# Fitting an antibody to a MurNAc-LAA domain-containing protein

The site on this MurNAc-LAA domain-containing protein poses a mixed chemical problem. Its helices present aromatic and aliphatic side chains, while a neighbouring loop sets a phenylalanine between prolines, just ahead of an aspartate. A binder has to cover the nonpolar surface without stranding polar groups away from water.

Target sequence: MAVRIYVDQGHNPGNINAGASGNGVVESEVTYWVGIYLAGFLYADQRFEVKVSRPFPDTVLGYDQASSLRARVDEANAWPADYFVSIHVNSNPNPAINGSEVYVYRENSTAYDLGVNVLESIVDLVGTRYNQVRTNPSLYVLRRTSMPAILVELAYLSNLQDAEKLLNDQYLFAFSIYIGILNYLGYSYDPFPRR

Starting antibody Fv: VH: EVQLVQSGAEVKKPGSSVKVSCKASGYTSGFQYYSWVRQAPGQGLEWMGVILALINYGNYAQKFQGRVTITADESTSTAYMELSSLRSEDTAVYYCARPQNPYSTALGYWGQGTLVTVSS VL: NFMLTQPHSVSESPGKTVTISCTRSSGDIGGFDVQWYQQRPGSAPTTVIYENSKRPSGVPDRFSGSIDSSSNSASLTISGLKTEDEADYYCQSSDSSDSHRVFGGGTKLTVL

Modelled complex:
């Protein structure tokens, strides 16, 4: 049976549930591209089925922030997905803050183990700072999904070095998440997929 | 410059199917998606659907659900639109189109159009 | 689901100004960008206005676009009307579904 991965590209283009911006990075554009590239890797691998929250660059979910978050969760739950992977970009008023981190609902969970594998892969392949897997049970997409869910903060767009990676290494971020999922599942990497 | 070149005109009988191709050439910025729009003689533009080639994901206008299949072959940069169970009211010029940039809702590049005539 | 309604035809004399309306049936006109296309017989459409009011390179500044939230509509205005402006004009917008596009019914502009 193929494993069902729901890839949630955080935020929308435009003003409805808008993301952060800084140093030439627009969060919603980065999350779209990383998400669609990740979906491409999963689609080409017959061990997976994949859905994305934003299949097109102009896809806008909902009519406000709350309905935007509900749309992603409701789709993943109704499918249902086996795993939920949300992609975001971090920001901080202090421009020195940098690195990758993953949020989960709680420790000692399937999601926590998935998060560790994904984060380690990002740090190893992209070279961002390791900021740990953390808990945040108040995040809607972690609280209301019915399957193991992680929220990946790729890097900090407020930090110049991270912003350069967010602009130039989107494909590598996506590949790293894909490899992290394989490592978690105990799947070998096949560099010559059928697609 | 992105160019969209479509297959030639076709004459079809009612009840048959037609498959129109759209080959993209030029700079594509690594993203391949194609919309299909038709125009019956003397009538307006009608959106049929869209395909994202990378994951073979499509969205179709409700009117065409069950009759239209839009596909893409990323290796040849070619999209296809197949319309089945043809009727005389399907006689139209069929266009492929795509945005100027990935985030635009404007369709900035259009193929030359393919006339499909459905007659007995 | 929504519709964009345009007048079937408009006409005006050379040198004058014409306005073509495009009314959205549901959802806010300002929520998604409006495009305007010009189509001459036998040709594919070409963009004359995008993102509500912007002109592509090569489109004369006598073409302008606007939106009006109170009437939930968009307008294409062509001032200094010329005989070469005689064409069909379509508005187009979208919604929150996956890359959905809706065209208005089209307006035949006649320059008398």
């Amino acid at each position: 049976m193929a494993v069902r991965i729901y890839v949630d590209q955080g935020h929308n283009p435009g003003n409805i549930n808008a993301g952060a911006s800084g140093n030439g990075v627009v969060e919603s554009e980065v999350t779209y591209w990383v998400g669609i590239y990740l979906a491409g890797f999963l689609y080409a691998d017959q061990r997976f089925e994949v859905k994305v929250s934003r299949p097109f660059p102009d896809t806008v979910l909902g009519y406000d922030q709350a309905s935007s978050l509900r749309a992603r969760v409701d789709e993943a739950n109704a499918w249902p997905a086996d795993y939920f992977v949300s992609i975001h970009v971090n920001s901080n008023p202090n421009p020195a803050i940098n690195g990758s981190e993953v949020y989960v609902y709680r420790e000692n969970s399937t999601a926590y183990d998935l998060g560790v594998n994904v984060l380690e892969s990002i740090v190893d392949l992209v070279g961002t700072r390791y900021n740990q897997v953390r808990t945040n049970p108040s995040l809607y997409v972690l609280r209301r999904t019915s399957m193991p869910a992680i929220l990946v903060e790729l890097a900090y767009l407020s930090n110049l070095q991270d912003a350069e990676k967010l602009l130039n290494d989107q494909y590598l971020f996506a590949f790293s998440i894909y490899i992290g999922i394989l490592n978690y599942l105990g799947y070998s990497y096949d560099p010559f997929p059928r697609r | 410059e992105v160019q969209l070149v479509q297959s030639g005109a076709e004459v079809k009988k009612p009840g048959s199917s037609v498959k129109v191709s759209c080959k993209a050439s030029g700079y594509t910025s690594g993203f391949q998606y194609y919309s299909w729009v038709r125009q019956a003689p003397g009538q307006g533009l009608e959106w049929m659907g869209v395909i994202l080639a990378l994951i073979n994901y499509g969205n179709y206008a409700q009117k065409f659900q069950g009759r239209v299949t839009i596909t893409a072959d990323e290796s040849t940069s070619t999209a296809y639109m197949e319309l089945s169970s043809l009727r005389s009211e399907d006689t139209a010029v069929y266009y492929c189109a795509r945005p100027q940039n990935p985030y635009s809702t404007a369709l900035g590049y259009w193929g030359q159009g393919t006339l499909v005539t459905v007659s007995s | 689901n929504f519709m964009l309604t345009q007048p079937h035809s408009v006409s005006e004399s050379p040198g004058k100004t014409v306005t073509i309306s495009c009314t959205r049936s549901s959802g806010d006109i300002g929520g998604f960008d409006v495009q305007w296309y010009q189509q001459r017989p036998g040709s594919a459409p070409t963009t004359v206005i995008y993102e509500n009011s912007k002109r592509p390179s090569g489109v004369p500044d006598r073409f302008s676009g606007s939106i009006d939230s109170s009437s939930n509509s968009a307008s294409l205005t062509i001032s200094g009307l010329k005989t070469e402006d005689e064409a069909d004009y379509y508005c187009q917008s979208s919604d929150s579904s996956d890359s959905h596009r809706v065209f208005g019914g089209g307006t035949k502009l006649t320059v008398l």

All structures here are predicted, and every verdict on binding is computed from their interfaces rather than measured. Antibody residues are labelled heavy or light, and numbering runs sequentially along each chain.

At the start, the heavy chain meets the target's helices around W33, I36 and Y43. Both chains reach the target loop from P55 to V60. Each design modifies the template, meaning the best design so far.

## 1. Heavy Y33H and light D98L

Heavy Y33 rests against target F56 and P57. Light D98 contacts target P55 and F56 and hydrogen-bonds to T59.

The design comes out far behind in the prediction, so the starting antibody remains the template. The model cannot place it reliably on the target, leaving no contacts to show which change is responsible.

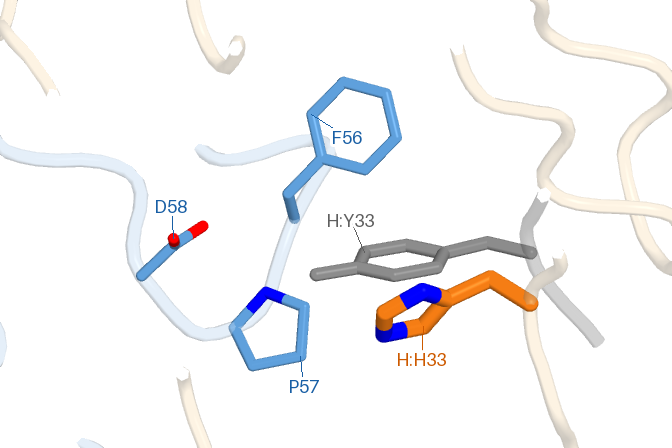
Heavy Y33H beside target F56, P57 and D58, with the old side chain gray, the new one orange and target residues blue. Throughout, dashed lines are the polar contacts of just the one model drawn; the text goes by what most predictions agree on, which may be fewer bonds.

## 2. Heavy P99Y and light R101G

Heavy P99 has no consistent contact with the target, while light R101 forms a salt bridge with target D58.

This pair comes out ahead in the prediction and enters the template. Heavy Y99 now lies against target P57, and the salt bridge is gone. Heavy Y33 gains hydrogen bonds to target Y32 and the P55 backbone, heavy N59 reaches target F56, and heavy F31 leaves target P57. Adding a ring while removing a long side chain may let the target loop settle better, though neither change is tested alone.

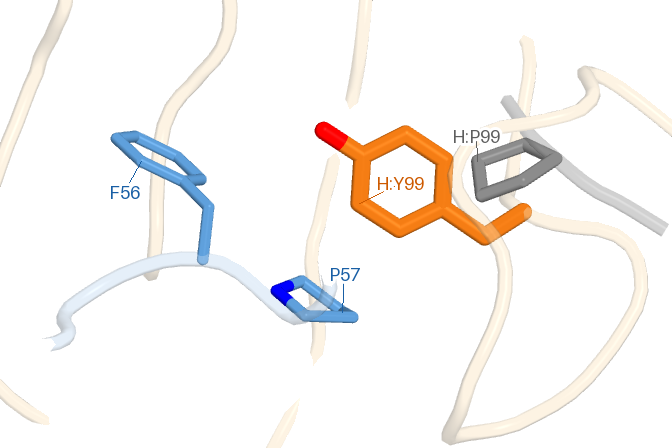
Heavy P99Y with target F56 and P57.

## 3. Heavy Q100L and light D33S

Neither heavy Q100 nor light D33 keeps in touch with the target.

The prediction comes out about level, and the template stays. Both replacements also remain out of contact, which probably explains the indifference, although heavy Y99 slips away from target P57.

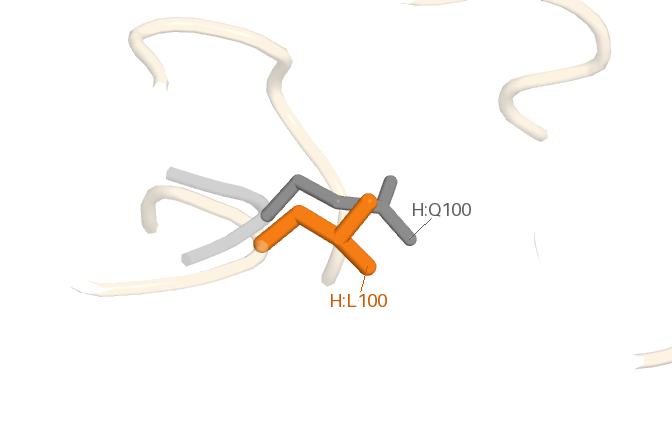
Heavy Q100L, with no target residue near enough to draw.

## 4. Heavy F31D and heavy I55L

In the template, heavy F31 lies against target W33, I36 and Y37, and heavy I55 against target A39 and Y43.

The prediction puts this design ahead, and both changes carry forward. Heavy D31 makes no lasting contact, heavy L55 keeps target A39 and Y43, and light H100 now meets target D58. Leucine may suit the helix face better than beta-branched isoleucine, but the contacts do not clearly explain a gain that comes with losing an aromatic ring.

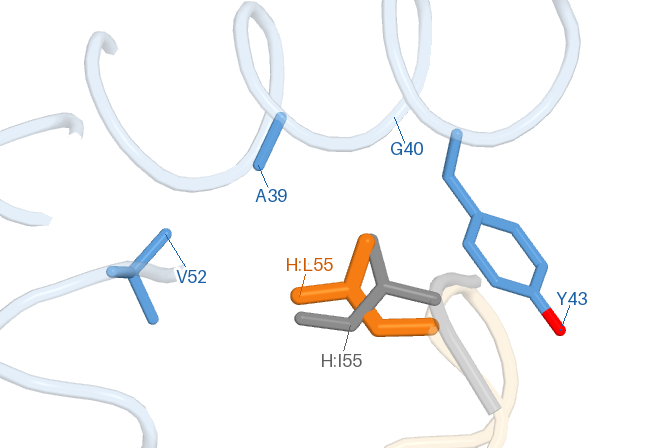
Heavy I55L among target A39, G40, Y43 and V52.

## 5. Heavy L52Y and heavy N59F

Heavy L52 grazes target I36, P55 and F56, and heavy N59 sits against that same phenylalanine.

The pair falls far behind in the prediction and is dropped. No dependable binding arrangement emerges. The larger rings may overcrowd the space around target F56, but either could be the cause.

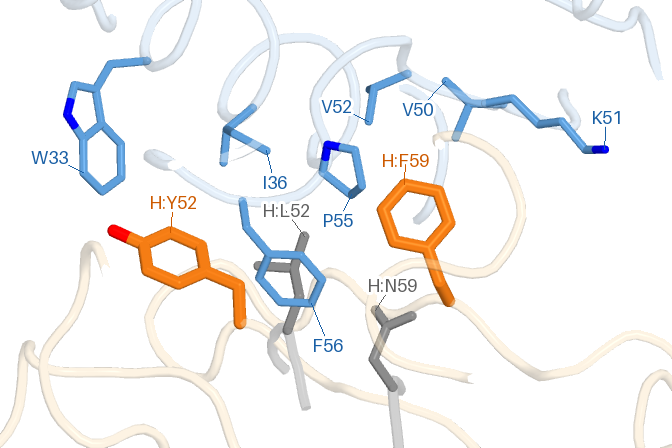
Heavy L52Y and N59F near target W33, I36, P55 and F56.

## 6. Heavy L52T and light S94N

Heavy L52 again starts from faint contact with target I36, P55 and F56. Light S94 hydrogen-bonds to target D58.

This design also comes out far behind in the prediction, leaving the template unchanged. Heavy T52 contacts target F56, and light N94 still bonds to target D58. Threonine may fill a nonpolar space less well, or the longer asparagine may strain the bond's geometry. The contacts do not settle it.

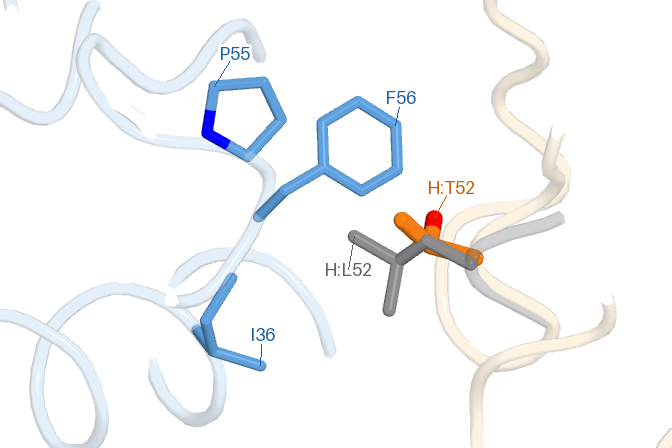
Heavy L52T with target I36, P55 and F56.

## 7. Light S96G

Light S96 only brushes target V60.

Glycine comes out ahead in the prediction and joins the template. Its backbone now hydrogen-bonds to the backbone of target V60. As the only change, it earns the credit. Glycine adopts backbone angles that are costly for other residues, which likely lets this loop turn toward its partner.

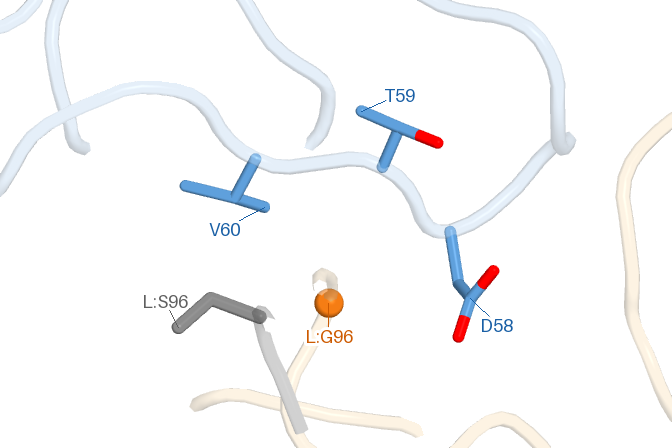
Light S96G beside target D58, T59 and V60.

## 8. Heavy S104R and light F32V

Heavy S104 skims target P57, while light F32 covers target V60.

In the prediction the design lands behind the template, and it is set aside. Heavy R104 forms a salt bridge with target E29, but light V32 no longer reaches the target. Target W33 also loses its contact with heavy Q32 and its hydrogen bond to the heavy P102 backbone. The salt bridge seems insufficient to repay these losses.

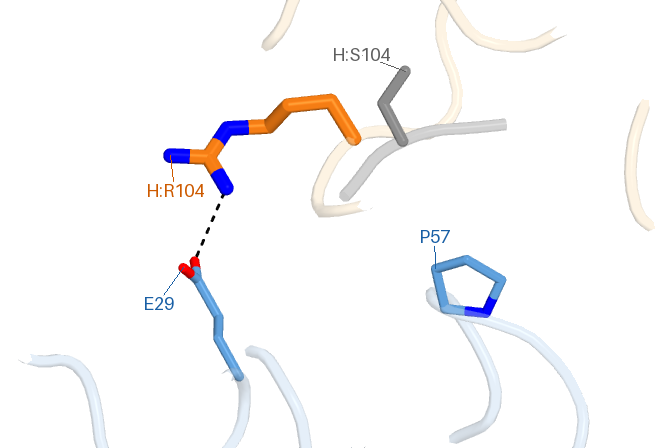
Heavy S104R with target E29 and P57.

## 9. Light S97R and light H100T

Light S97 has no regular target partner. Light H100 lies against target F56 and D58 and hydrogen-bonds to the aspartate.

The result is roughly a tie in the prediction, so neither change is kept. Light R97 grazes target V60, and light T100 retains only a faint touch on target D58. The histidine's contacts appear dispensable, unless the arginine offsets their loss.

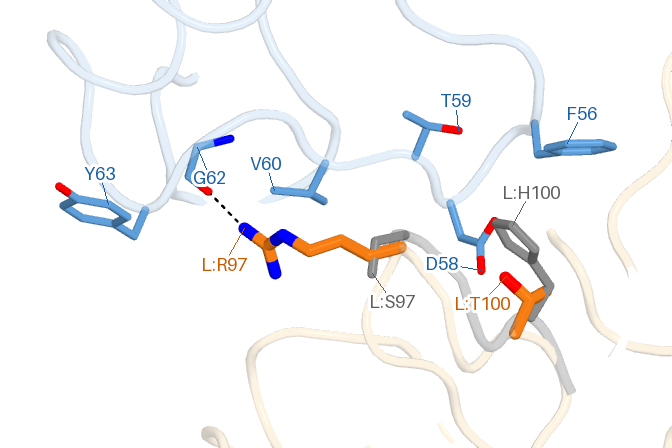
Light H100T and S97R near target F56, D58, T59 and V60.

## 10. Heavy P102K and light S97R

Heavy P102 rests on target W33 and hydrogen-bonds to it through its own backbone. Light S97 makes no sustained contact.

Again the prediction is about even, and the template holds. Heavy K102 preserves both interactions with target W33 and adds a hydrogen bond to Q170, while light R97 brushes target V60 and G62. A backbone bond can survive a side-chain swap, and the flexible lysine's new bond probably offers little over bonding to water.

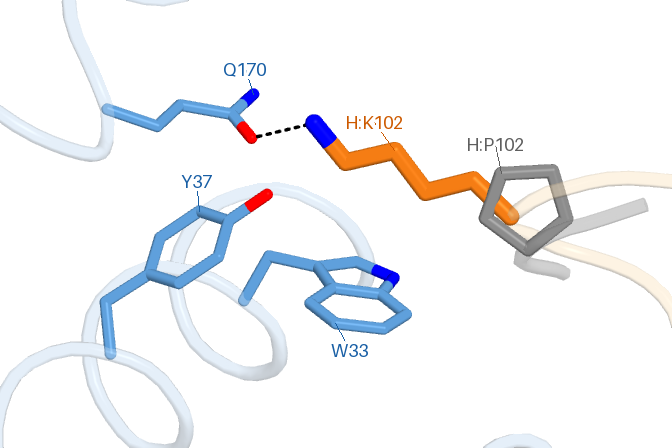
Heavy P102K with target W33, Y37 and Q170.

## 11. Heavy Y57I and heavy Y99F

Heavy Y57 covers target P55 and F56, and heavy Y99 meets target P57.

The design runs about level in the prediction and is not adopted. Both replacements keep those partners, although heavy Y33 loses its bond to the target P55 backbone. These positions seem to supply mainly nonpolar surface, with little need for the tyrosine hydroxyls.

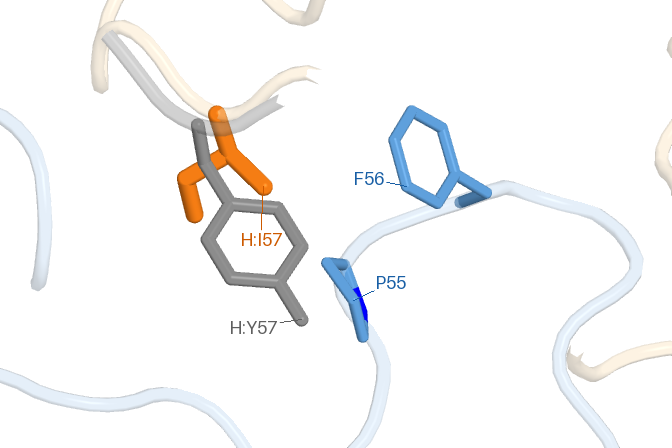
Heavy Y57I beside target P55 and F56.

## 12. Light G101Q

Light G101, introduced in design 2, has no persistent target contact.

Glutamine comes out behind in the prediction, so glycine stays. Light Q101 hydrogen-bonds to target D58, and light S99 gains contact with target F56. However, light G96 loses its backbone bond to target V60, and light H100 loses both its target F56 contact and its D58 bond. A long side chain here likely displaces the rest of the loop, which also fits the gain in design 2.

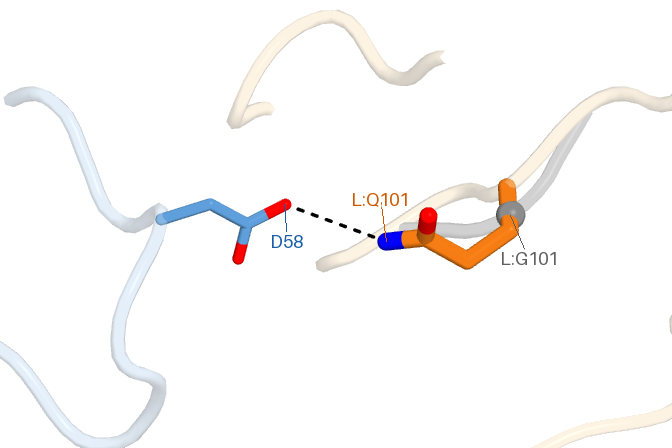
Light G101Q with target D58.

## 13. Heavy V50I and heavy N56I

Heavy V50 touches target F56, and heavy N56 just reaches target Y43.

The prediction places the pair behind the template, which is retained. Heavy I50 still meets target F56, and heavy I56 sits more fully against target Y43. Meanwhile heavy Q32 loses target W33, and heavy L55 loses target V52. Extra bulk at either position may shift the heavy chain out of its better fit.

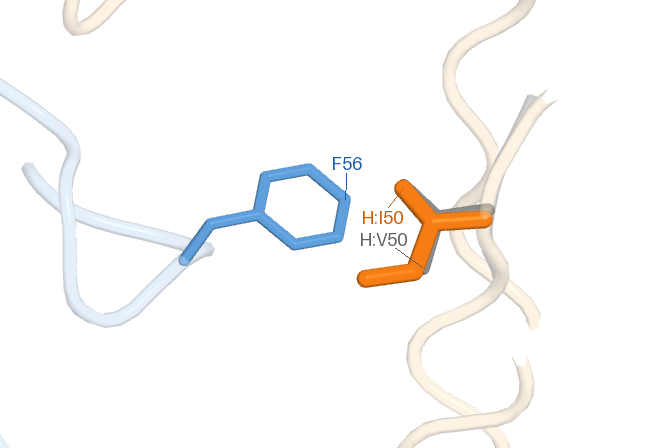
Heavy V50I next to target F56.

## 14. Heavy S104Y and heavy T105A

Heavy S104 has marginal contact with target P57, and heavy T105 leans on target D58.

This design ends up far behind in the prediction and is discarded. Neither new residue holds a target contact, and heavy Q32 loses target W33. Alanine may remove useful support beside the aspartate, or tyrosine may be too bulky for the loop's position.

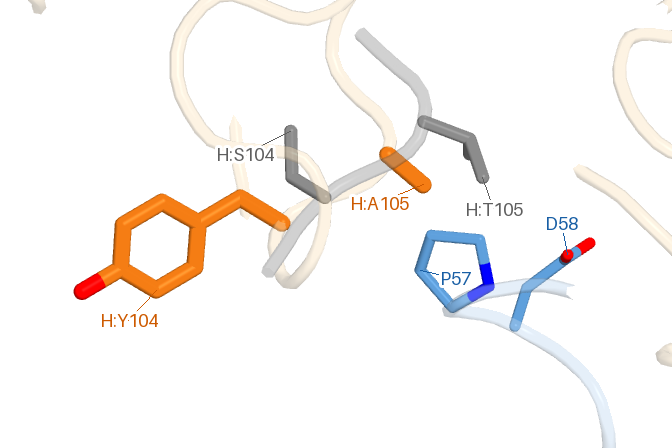
Heavy T105A and S104Y with target P57 and D58.

## 15. Heavy Y33H

Heavy Y33 now contacts target W33, F56 and P57, and hydrogen-bonds to target Y32 and the P55 backbone.

Histidine comes out about even in the prediction, and the template keeps tyrosine. The smaller polar ring preserves both hydrogen bonds and gives up only target W33. This points toward light D98L as the problem in design 1, although the template has changed since then.

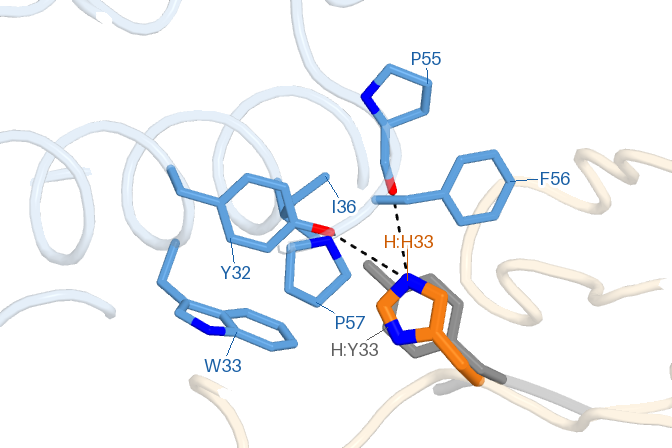
Heavy Y33H among target Y32, W33, I36, P55, F56 and P57.

## 16. Heavy S104K

Heavy S104 sits at the fringe of target P57.

The prediction shows little difference, and the change is not kept. Heavy K104 finds no stable partner, heavy Q32 loses target W33, and heavy Y33 loses its bond to the target P55 backbone. Tolerance of lysine suggests that light F32V and heavy T105A contribute to the setbacks in designs 8 and 14, though arginine and tyrosine could carry costs of their own.

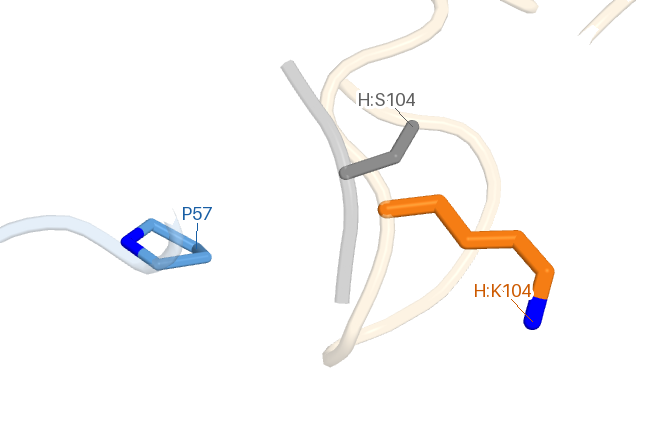
Heavy S104K near target P57.

## What the predictions favor

Design 7 is the best overall, far ahead of the start in the prediction and with a confidently modelled interface. It carries heavy F31D, I55L and P99Y, and light S96G and R101G.

Final sequence: VH: EVQLVQSGAEVKKPGSSVKVSCKASGYTSGDQYYSWVRQAPGQGLEWMGVILALLNYGNYAQKFQGRVTITADESTSTAYMELSSLRSEDTAVYYCARYQNPYSTALGYWGQGTLVTVSS VL: NFMLTQPHSVSESPGKTVTISCTRSSGDIGGFDVQWYQQRPGSAPTTVIYENSKRPSGVPDRFSGSIDSSSNSASLTISGLKTEDEADYYCQSSDGSDSHGVFGGGTKLTVL

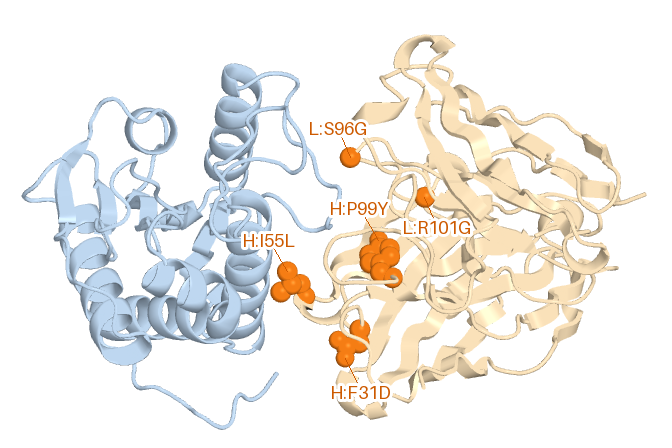
The final complex, with the target pale blue, the binder pale orange and side chains that differ from the start as orange spheres.

The predictions favor a largely nonpolar cradle for target P55, F56 and P57, built from heavy Y33, V50, L52, Y57, N59 and Y99. A hydrogen-bonding ring suits heavy position 33, while hydrophobic side chains appear sufficient at heavy 57 and 99. Aliphatic heavy L54 and L55 cover the target helix from I36 to Y43, and heavy P102 and Y103 flank target W33.

Around target D58, the favored design uses modest polar residues, light S94 and heavy T105, and needs no salt bridge. Glycine is favored at light 96 and 101, apparently allowing a backbone bond to target V60, which aromatic light F32 also covers.

The predictions argue against a long side chain at light 101. On the less certain evidence of paired changes, they also discourage adding bulk around target F56, replacing heavy L52 or light D98, and shrinking light F32 or heavy T105. New positive charges at the rim bring no predicted gain in these designs.